# Tuning a minibinder against steroid Delta-isomerase

The surface this binder covers on steroid Delta-isomerase combines an exposed strand, one face of a helix and neighboring loops, with hydrophobic side chains lying among charged ones.

Target sequence: MPSRDEICAVVDSYVKLLGSHQIDELMELFHQGAVQHEPVGVRTNRGFDEIRAFFAESEDTPFTVSLLTPVTVVGKFAAMQMRVEREGLEDFASTDLFEFDDNCKILSITAVPDIKALIP

Starting binder, 89 residues: SEDEKLDYKLEVYVIRKKGGKTKKILVIQKPITEKEAKKIEGPDAEDVYELALEVAELKPGGISSPDKVIIRILKILEDKDEIIAEIER

The predicted pose of the binder on its target:
């Protein structure tokens, strides 16, 4: 069972590595059989190759990522909401639910992104 | 029941044509039932198109106003996935 502090550190690393386009290091946070629902109900990426391909689709676009909420943790699960900013498109928020294994590797991410949540 | 089997797959792409180059980006990929597949070929095609446009913007390197949307329905087979329908918008 990973500790709360370990889980929070991984979620913070996820946000940092995503926003700095460090895909190799980002993939190190994942269990090799991880499943990414991004967006949930829309696109499912299974395993390293598909998850890496998803992140690579944005590697040439400058963007920043920051937390909008604290990271919440219960058991081996965490949730947070983050803001993504990029030029030429409106910012969006994504609410992400993470599941971890006993080594604190990401087993799954379920993402709920929305542009309209940030429009006053 | 047979109506709940996920024997089909929905793949939707957006196309951006710029400077003689074509960029094709996967925006929807999920298993679907046969019943869902039939609806997408008919009354639900517009809903899928609108979702594709929305989702295309919902990644950091998103695309607004793509030149084309390709809606593909595949039948999942043991050795391959077979394209059974393709709708372009």
């Amino acid at each position: 069972m990973p500790s709360r502090d370990e889980i929070c550190a991984v979620v913070d690393s996820y946000v940092k590595l995503l926003g700095s386009h460090q895909i190799d290091e980002l993939m190190e946070l994942f269990h090799q059989g991880a499943v990414q629902h991004e967006p949930v109900g829309v696109r499912t990426n299974r395993g390293f190759d598909e998850i890496r391909a998803f992140f690579a689709e944005s590697e040439d676009t400058p963007f920043t990522v920051s937390l909008l909420t604290p990271v919440t943790v219960v058991g081996k699960f965490a949730a947070m909401q983050m803001r993504v900013e990029r030029e030429g498109l409106e910012d969006f928020a994504s609410t992400d639910l993470f599941e971890f294994d006993d080594n604190c590797k990401i087993l799954s991410i379920t993402a709920v992104p929305d542009i309209k949540a940030l429009i006053p | 029941s047979e109506d709940e089997k996920l024997d089909y797959k929905l793949e939707v792409y957006v196309i951006r044509k710029k400077g003689g180059k074509t960029k094709k980006i996967l925006v929807i990929q999920k298993p679907i039932t046969e019943k869902e597949a039939k609806k997408i070929e008919g009354p639900d095609a517009e809903d899928v198109y609108e979702l594709a446009l929305e989702v295309a913007e919902l990644k950091p390197g998103g695309i607004s106003s793509p030149d084309k949307v390709i809606i593909r329905i595949l039948k999942i087979l043991e050795d391959k996935d077979e394209i059974i329908a393709e709708i372009e918008r």

All structures and outcomes here are a model's predictions, plausible but untested by experiment. Residues belong to the binder unless labeled as the target's.

## Step 1: L26F, L51Y, E57S, G61E

Adding L26F, L51Y, E57S and G61E should make binding far weaker. Originally, L26, E57 and G61 make backbone hydrogen bonds with target R43, R86 and S58, respectively. The variant cannot be placed reliably, so contacts cannot identify the cause. The starting binder remains the working design.

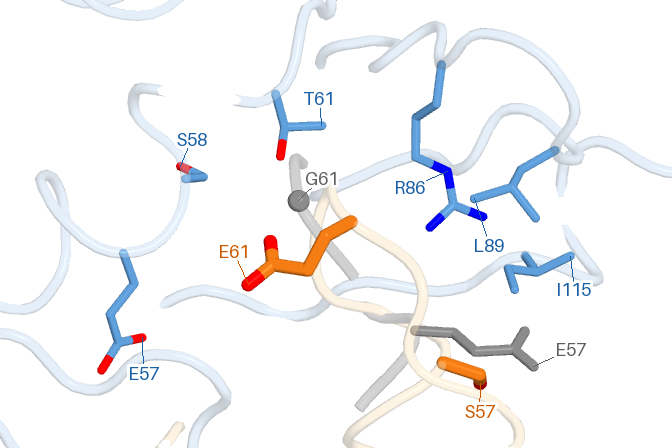
E57S and G61E near target S58, R86 and L89, with old side chains gray, new ones orange and target residues blue. Here and below, any dashes link polar atoms that lie close in one sampled model; the description keeps to bonds found in a majority of the models.

## Step 2: I25K, K30T, V55A, L58I

For I25K, K30T, V55A and L58I, the model predicts impaired binding. T30 loses lysine's hydrogen bond to the target G41 backbone, A55 withdraws from target P39 and V42, and I58 trades target D114 for P39. The shorter side chains at 30 and 55 may lack the necessary reach.

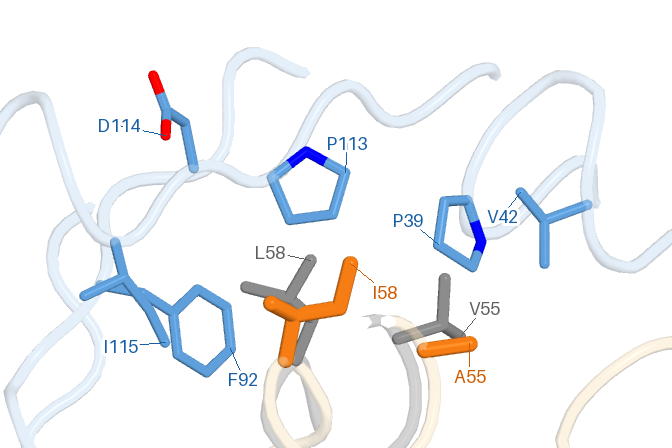
L58I and V55A with target P39, V42, P113 and I115.

## Step 3: P31E, K59Y

With P31E and K59Y, predicted binding improves. Where proline made no lasting contact, E31 forms a salt bridge with target R46. K59 paired with target E57 but sat near the positive target R43. Tyrosine gives up that pairing, removes the repulsion and lays its ring against target P39, R43 and F54. Either change could be responsible, and both enter the working design.

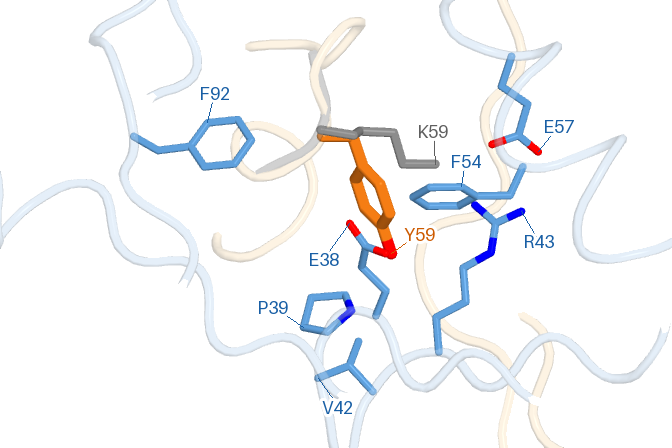
K59Y among target P39, R43, F54 and E57.

## Step 4: L26Y, Q29E, E31Q, Y59R

Relative to the working design, L26Y, Q29E, E31Q and Y59R seem to disfavor the modeled complex. Neutral Q31 loses the salt bridge to target R46, and E29 keeps only its backbone pairing with target V42. R59 reaches target E57 but returns positive charge beside target R43, probably a poor exchange for the ring.

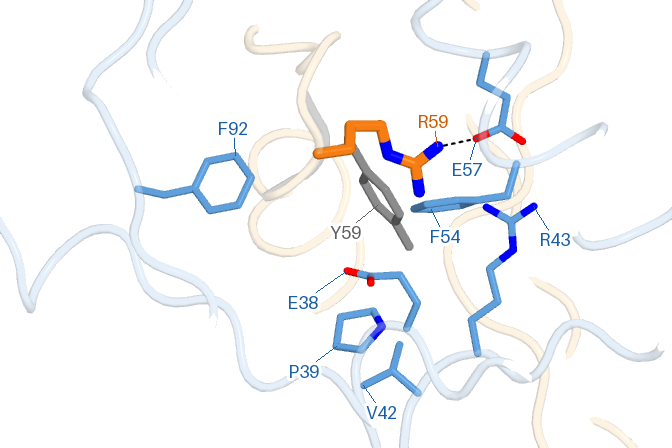
Y59R among target P39, R43, F54 and E57.

## Step 5: I28F, Q29R, V55A, I63L

Introducing I28F, Q29R, V55A and I63L should weaken binding greatly. In the working design, I28 and V55 rest against target V42, while Q29 pairs with that target strand. Disturbing this cluster may be costly, but the model finds no dependable arrangement to inspect.

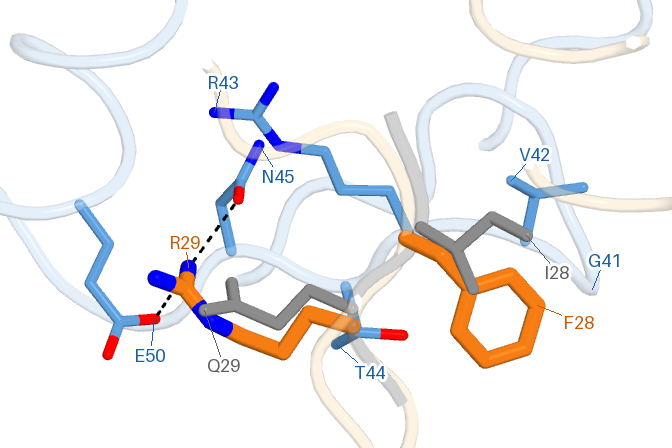
Q29R and I28F beside target V42, T44 and E50.

## Step 6: L26F, L58F

The prediction for L26F and L58F is severely impaired binding. F26 keeps its backbone bond to target R43 but stops leaning on it. F58 retains target P113 and I115 while losing target F92 and D114. Both changes stay hydrophobic, which suggests that shape matters at one or both sites.

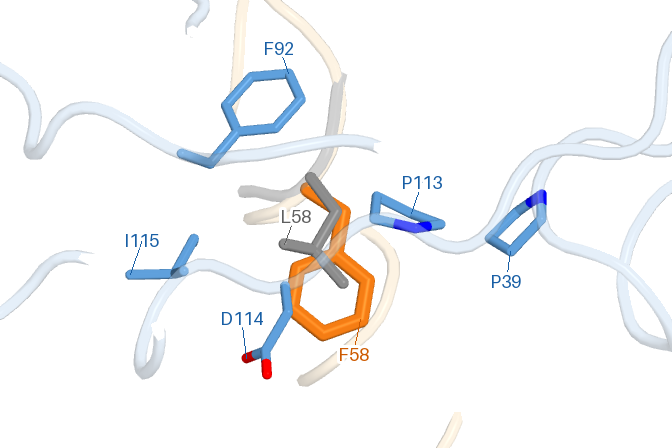
L58F with target F92, P113, D114 and I115.

## Step 7: K30S, E31F, Y59E, I63E

With K30S, E31F, Y59E and I63E, computed binding worsens sharply. The changes remove the lysine bonded to target G41, the acid paired with target R46 and the ring against target F54. No trustworthy placement emerges to show which loss matters.

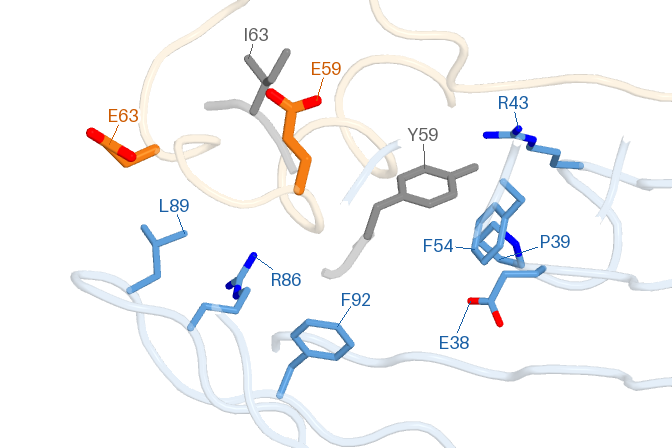
Y59E and I63E near target R43, F54 and L89.

## Step 8: V27D, I28K, Q29N, E57V

Compared with the working design, V27D, I28K, Q29N and E57V are predicted to disfavor association strongly. Lysine replaces the isoleucine covering target V42, and a charge should suit that nonpolar surface poorly. This remains conjecture, since the variant's position is uncertain.

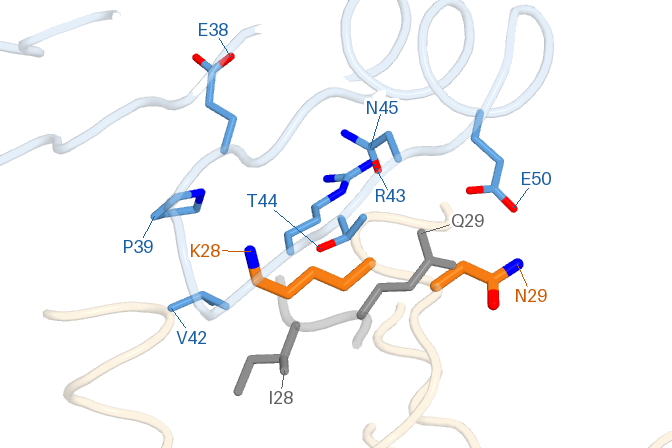
Q29N and I28K, laid onto the earlier design's pose, near target V42 and T44.

## Step 9: L26M, I28V, Q29E, V55W

Adding L26M, I28V, Q29E and V55W should leave binding much weaker. V28 and W55 still meet target V42, but M26 keeps only its backbone bond to target R43. As in step 4, E29 loses the bonds to target T44, N45 and E50, perhaps because the target's acidic E50 repels it.

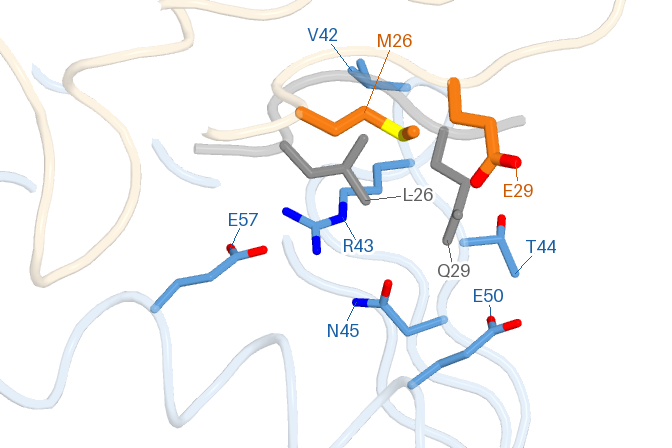
Q29E and L26M with target R43, T44, N45 and E50.

## Step 10: I28V, L58D

For I28V and L58D, the model reports greatly impaired binding. V28 still lies against target V42, whereas D58 only grazes target F92, P113 and I115, where leucine nestled. A short, charged side chain is expensive to strip of water, making L58D the likelier culprit, though it is not tested alone.

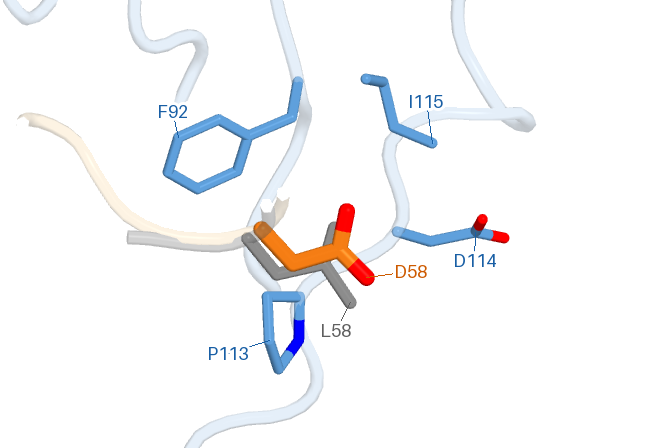
L58D facing target F92, P113, D114 and I115.

## Step 11: L6K, I25L, Q29L, A45L

With L6K, I25L, Q29L and A45L, modeled binding improves. L25 settles against target E57, which isoleucine only brushed. L29 gives up glutamine's side-chain hydrogen bonds, keeps the backbone pairing with target V42 and T44, and rests on target R43, whose long side chain offers nonpolar surface. Positions 6 and 45 make no stable target contact, though indirect effects are possible. All four changes join the working design.

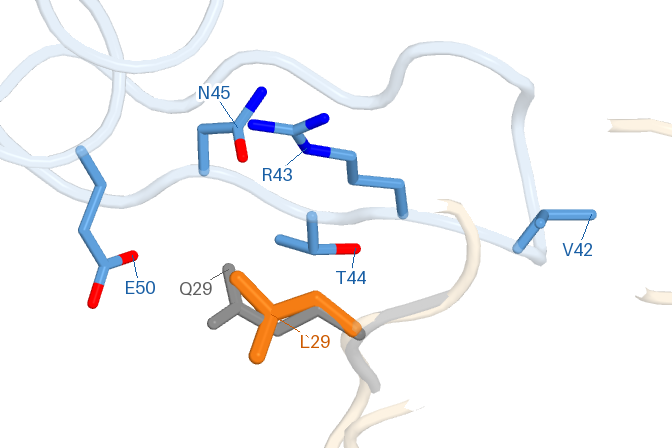
Q29L alongside target V42, R43 and T44.

## Step 12: K23M, L29I, E31F, G61N

Against the new working design, K23M, L29I, E31F and G61N seem to disfavor the predicted complex heavily. I29 preserves leucine's contacts, and N61 gains a bond to the target E57 backbone. However, F31 lies on target T44 and R46 without a salt bridge, and K30 releases target G41. These losses may outweigh the gains.

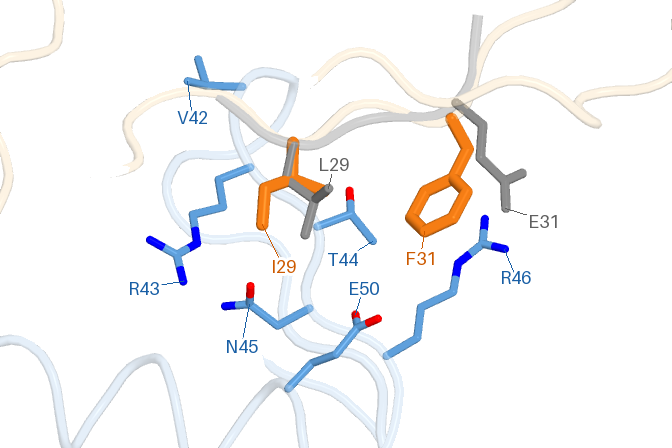
L29I and E31F with target R43, T44 and R46.

## Step 13: L25F, I28V, L29I, P60D

Making L25F, I28V, L29I and P60D should loosen binding considerably. V28 and I29 keep their partners, but F25 leaves target E57. D60 loses proline's fit against target F63 and F92 and its backbone bond to target R86, plausibly because aromatic surroundings accommodate a charge poorly.

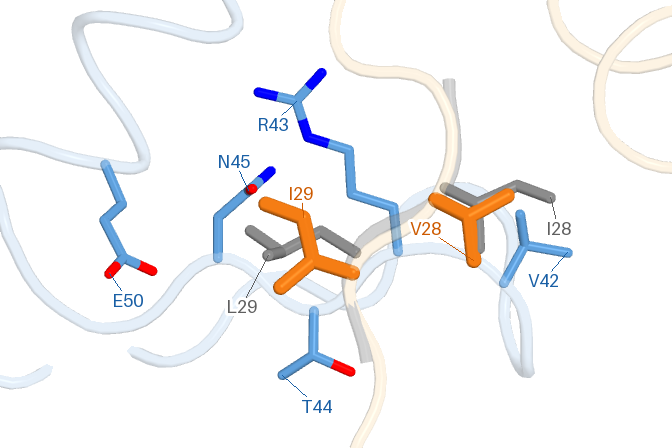
L29I and I28V beside target V42, R43 and T44.

## Step 14: L26P, I28Y, E31K, E57K

The forecast for L26P, I28Y, E31K and E57K is much poorer binding. P26, Y28 and K57 keep or extend the old contacts, which explains little. K31 loses the salt bridge to the now like-charged target R46, and proline may strain the binder's strand.

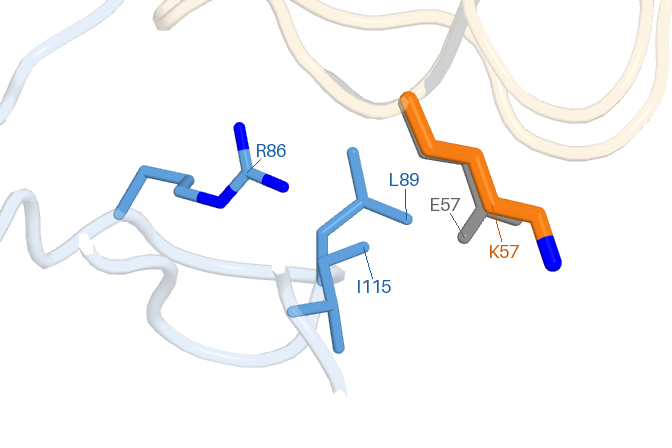
Binder E57K near target R86, L89 and I115.

## Step 15: L26E, I28R, V55S, L58E

With L26E, I28R, V55S and L58E, expected binding falls steeply. Hydrophobic side chains that covered target R43, V42 and the patch around target P113 all become polar or charged. Lost burial is a reasonable guess, although the model settles on no reliable complex.

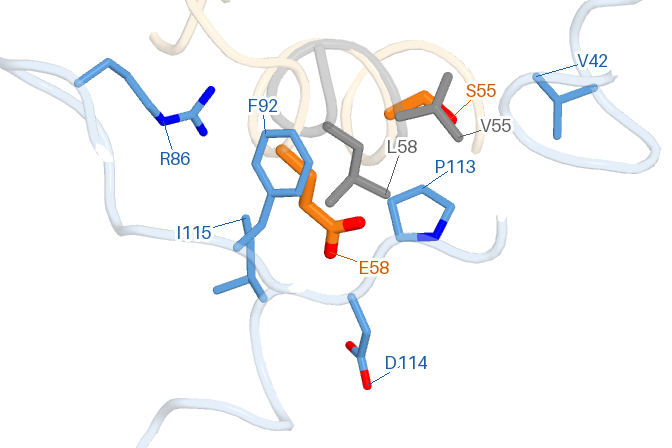
L58E and V55S, laid onto the earlier design's pose, near target V42, F92 and P113.

## Step 16: K23N, L25R, L29Q, S64T

Relative to the working design, K23N, L25R, L29Q and S64T appear to disfavor the computed complex. R25 bonds to the backbone of target E57 instead of resting against that residue. Q29 regains bonds to target T44 and E50, but both it and Y59 leave target R43. Exposed hydrogen bonds compete with water and may not repay the lost packing.

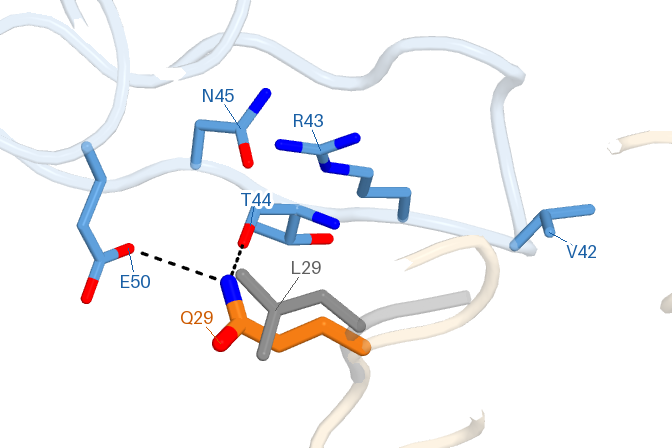
L29Q with target R43, T44 and E50.

## Step 17: L29N, P60M

Adding L29N and P60M should make binding far weaker. N29 maintains the strand pairing but no longer covers target R43. M60 loses proline's hold on target F63, F92 and R86. Together with step 13, this hints that proline's rigid ring matters beyond being nonpolar.

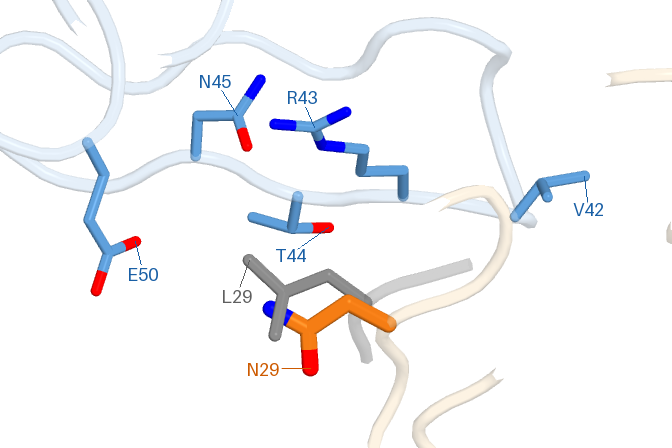
L29N alongside target V42, R43 and T44.

## Step 18: L26K, L29Q, V55L, L58D

For L26K, L29Q, V55L and L58D, the model gives badly impaired binding. L55 still meets target V42, but neither K26 nor Q29 lies against target R43 as the leucines did. D58 gains a backbone bond to target R86 while abandoning target F92, P113 and D114. Reduced nonpolar contact is again the likely cost.

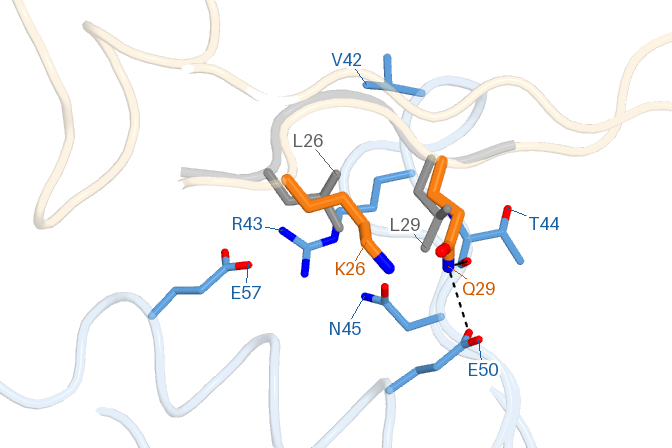
L29Q and L26K near target R43, E50 and E57.

## Step 19: L25S, K30I, L58R, I63M

With L25S, K30I, L58R and I63M, predicted binding worsens greatly. S25 only skims target E57, I30 cannot make lysine's bond to target G41, and R58 keeps only target I115 among leucine's partners. The binder shifts, and new contacts with target R86, K116 and L118 apparently fail to compensate.

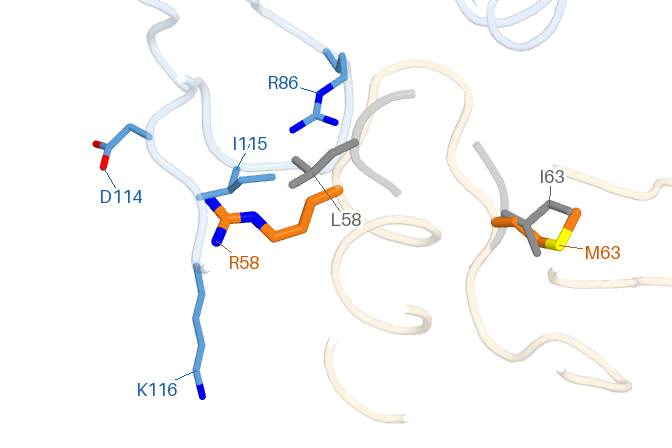
L58R and I63M near target R86, I115 and K116, with the old binder laid onto the new pose.

## The final design and what the target wants

The best design carries P31E and K59Y from step 3, plus L6K, I25L, Q29L and A45L from step 11. It is predicted to bind far better than the starting binder, with a confidently modeled interface.

Final sequence: SEDEKKDYKLEVYVIRKKGGKTKKLLVILKEITEKEAKKIEGPDLEDVYELALEVAELYPGGISSPDKVIIRILKILEDKDEIIAEIER

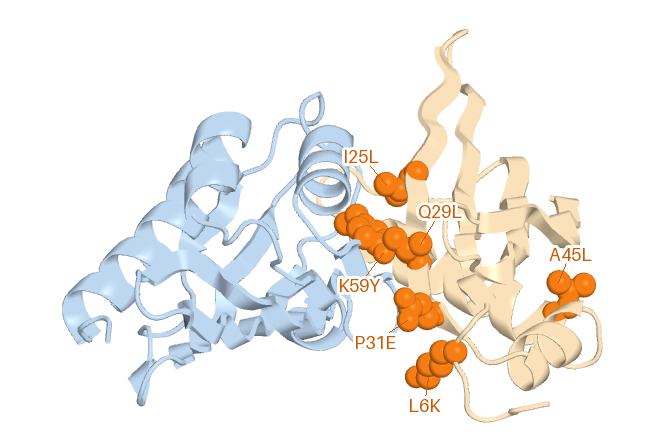
The final complex, with the target pale blue, the binder pale orange and side chains that differ from the start as orange spheres.

The predictions favor a binder strand paired through position 29 with target V42 and T44, surrounded by aliphatic side chains: L26 and L29 on target R43, I28 and V55 on target V42, and L25 on target E57. They also favor K30 reaching the target G41 backbone and an acid at 31 facing target R46.

In the helix and following loop, the model prefers E57 beside target R86 and L89, leucine at 58 against target F92, P113 and I115, a neutral aromatic at 59 against target P39, R43 and F54, and proline at 60 against target F63 and F92.

Designs fare worse in the model with charge at 28, 58 or 60, aromatic bulk at 26, 28 or 58, positive charge beside target R43, or no acid at 31. Because every step combines changes, each preference is an inference rather than an isolated effect.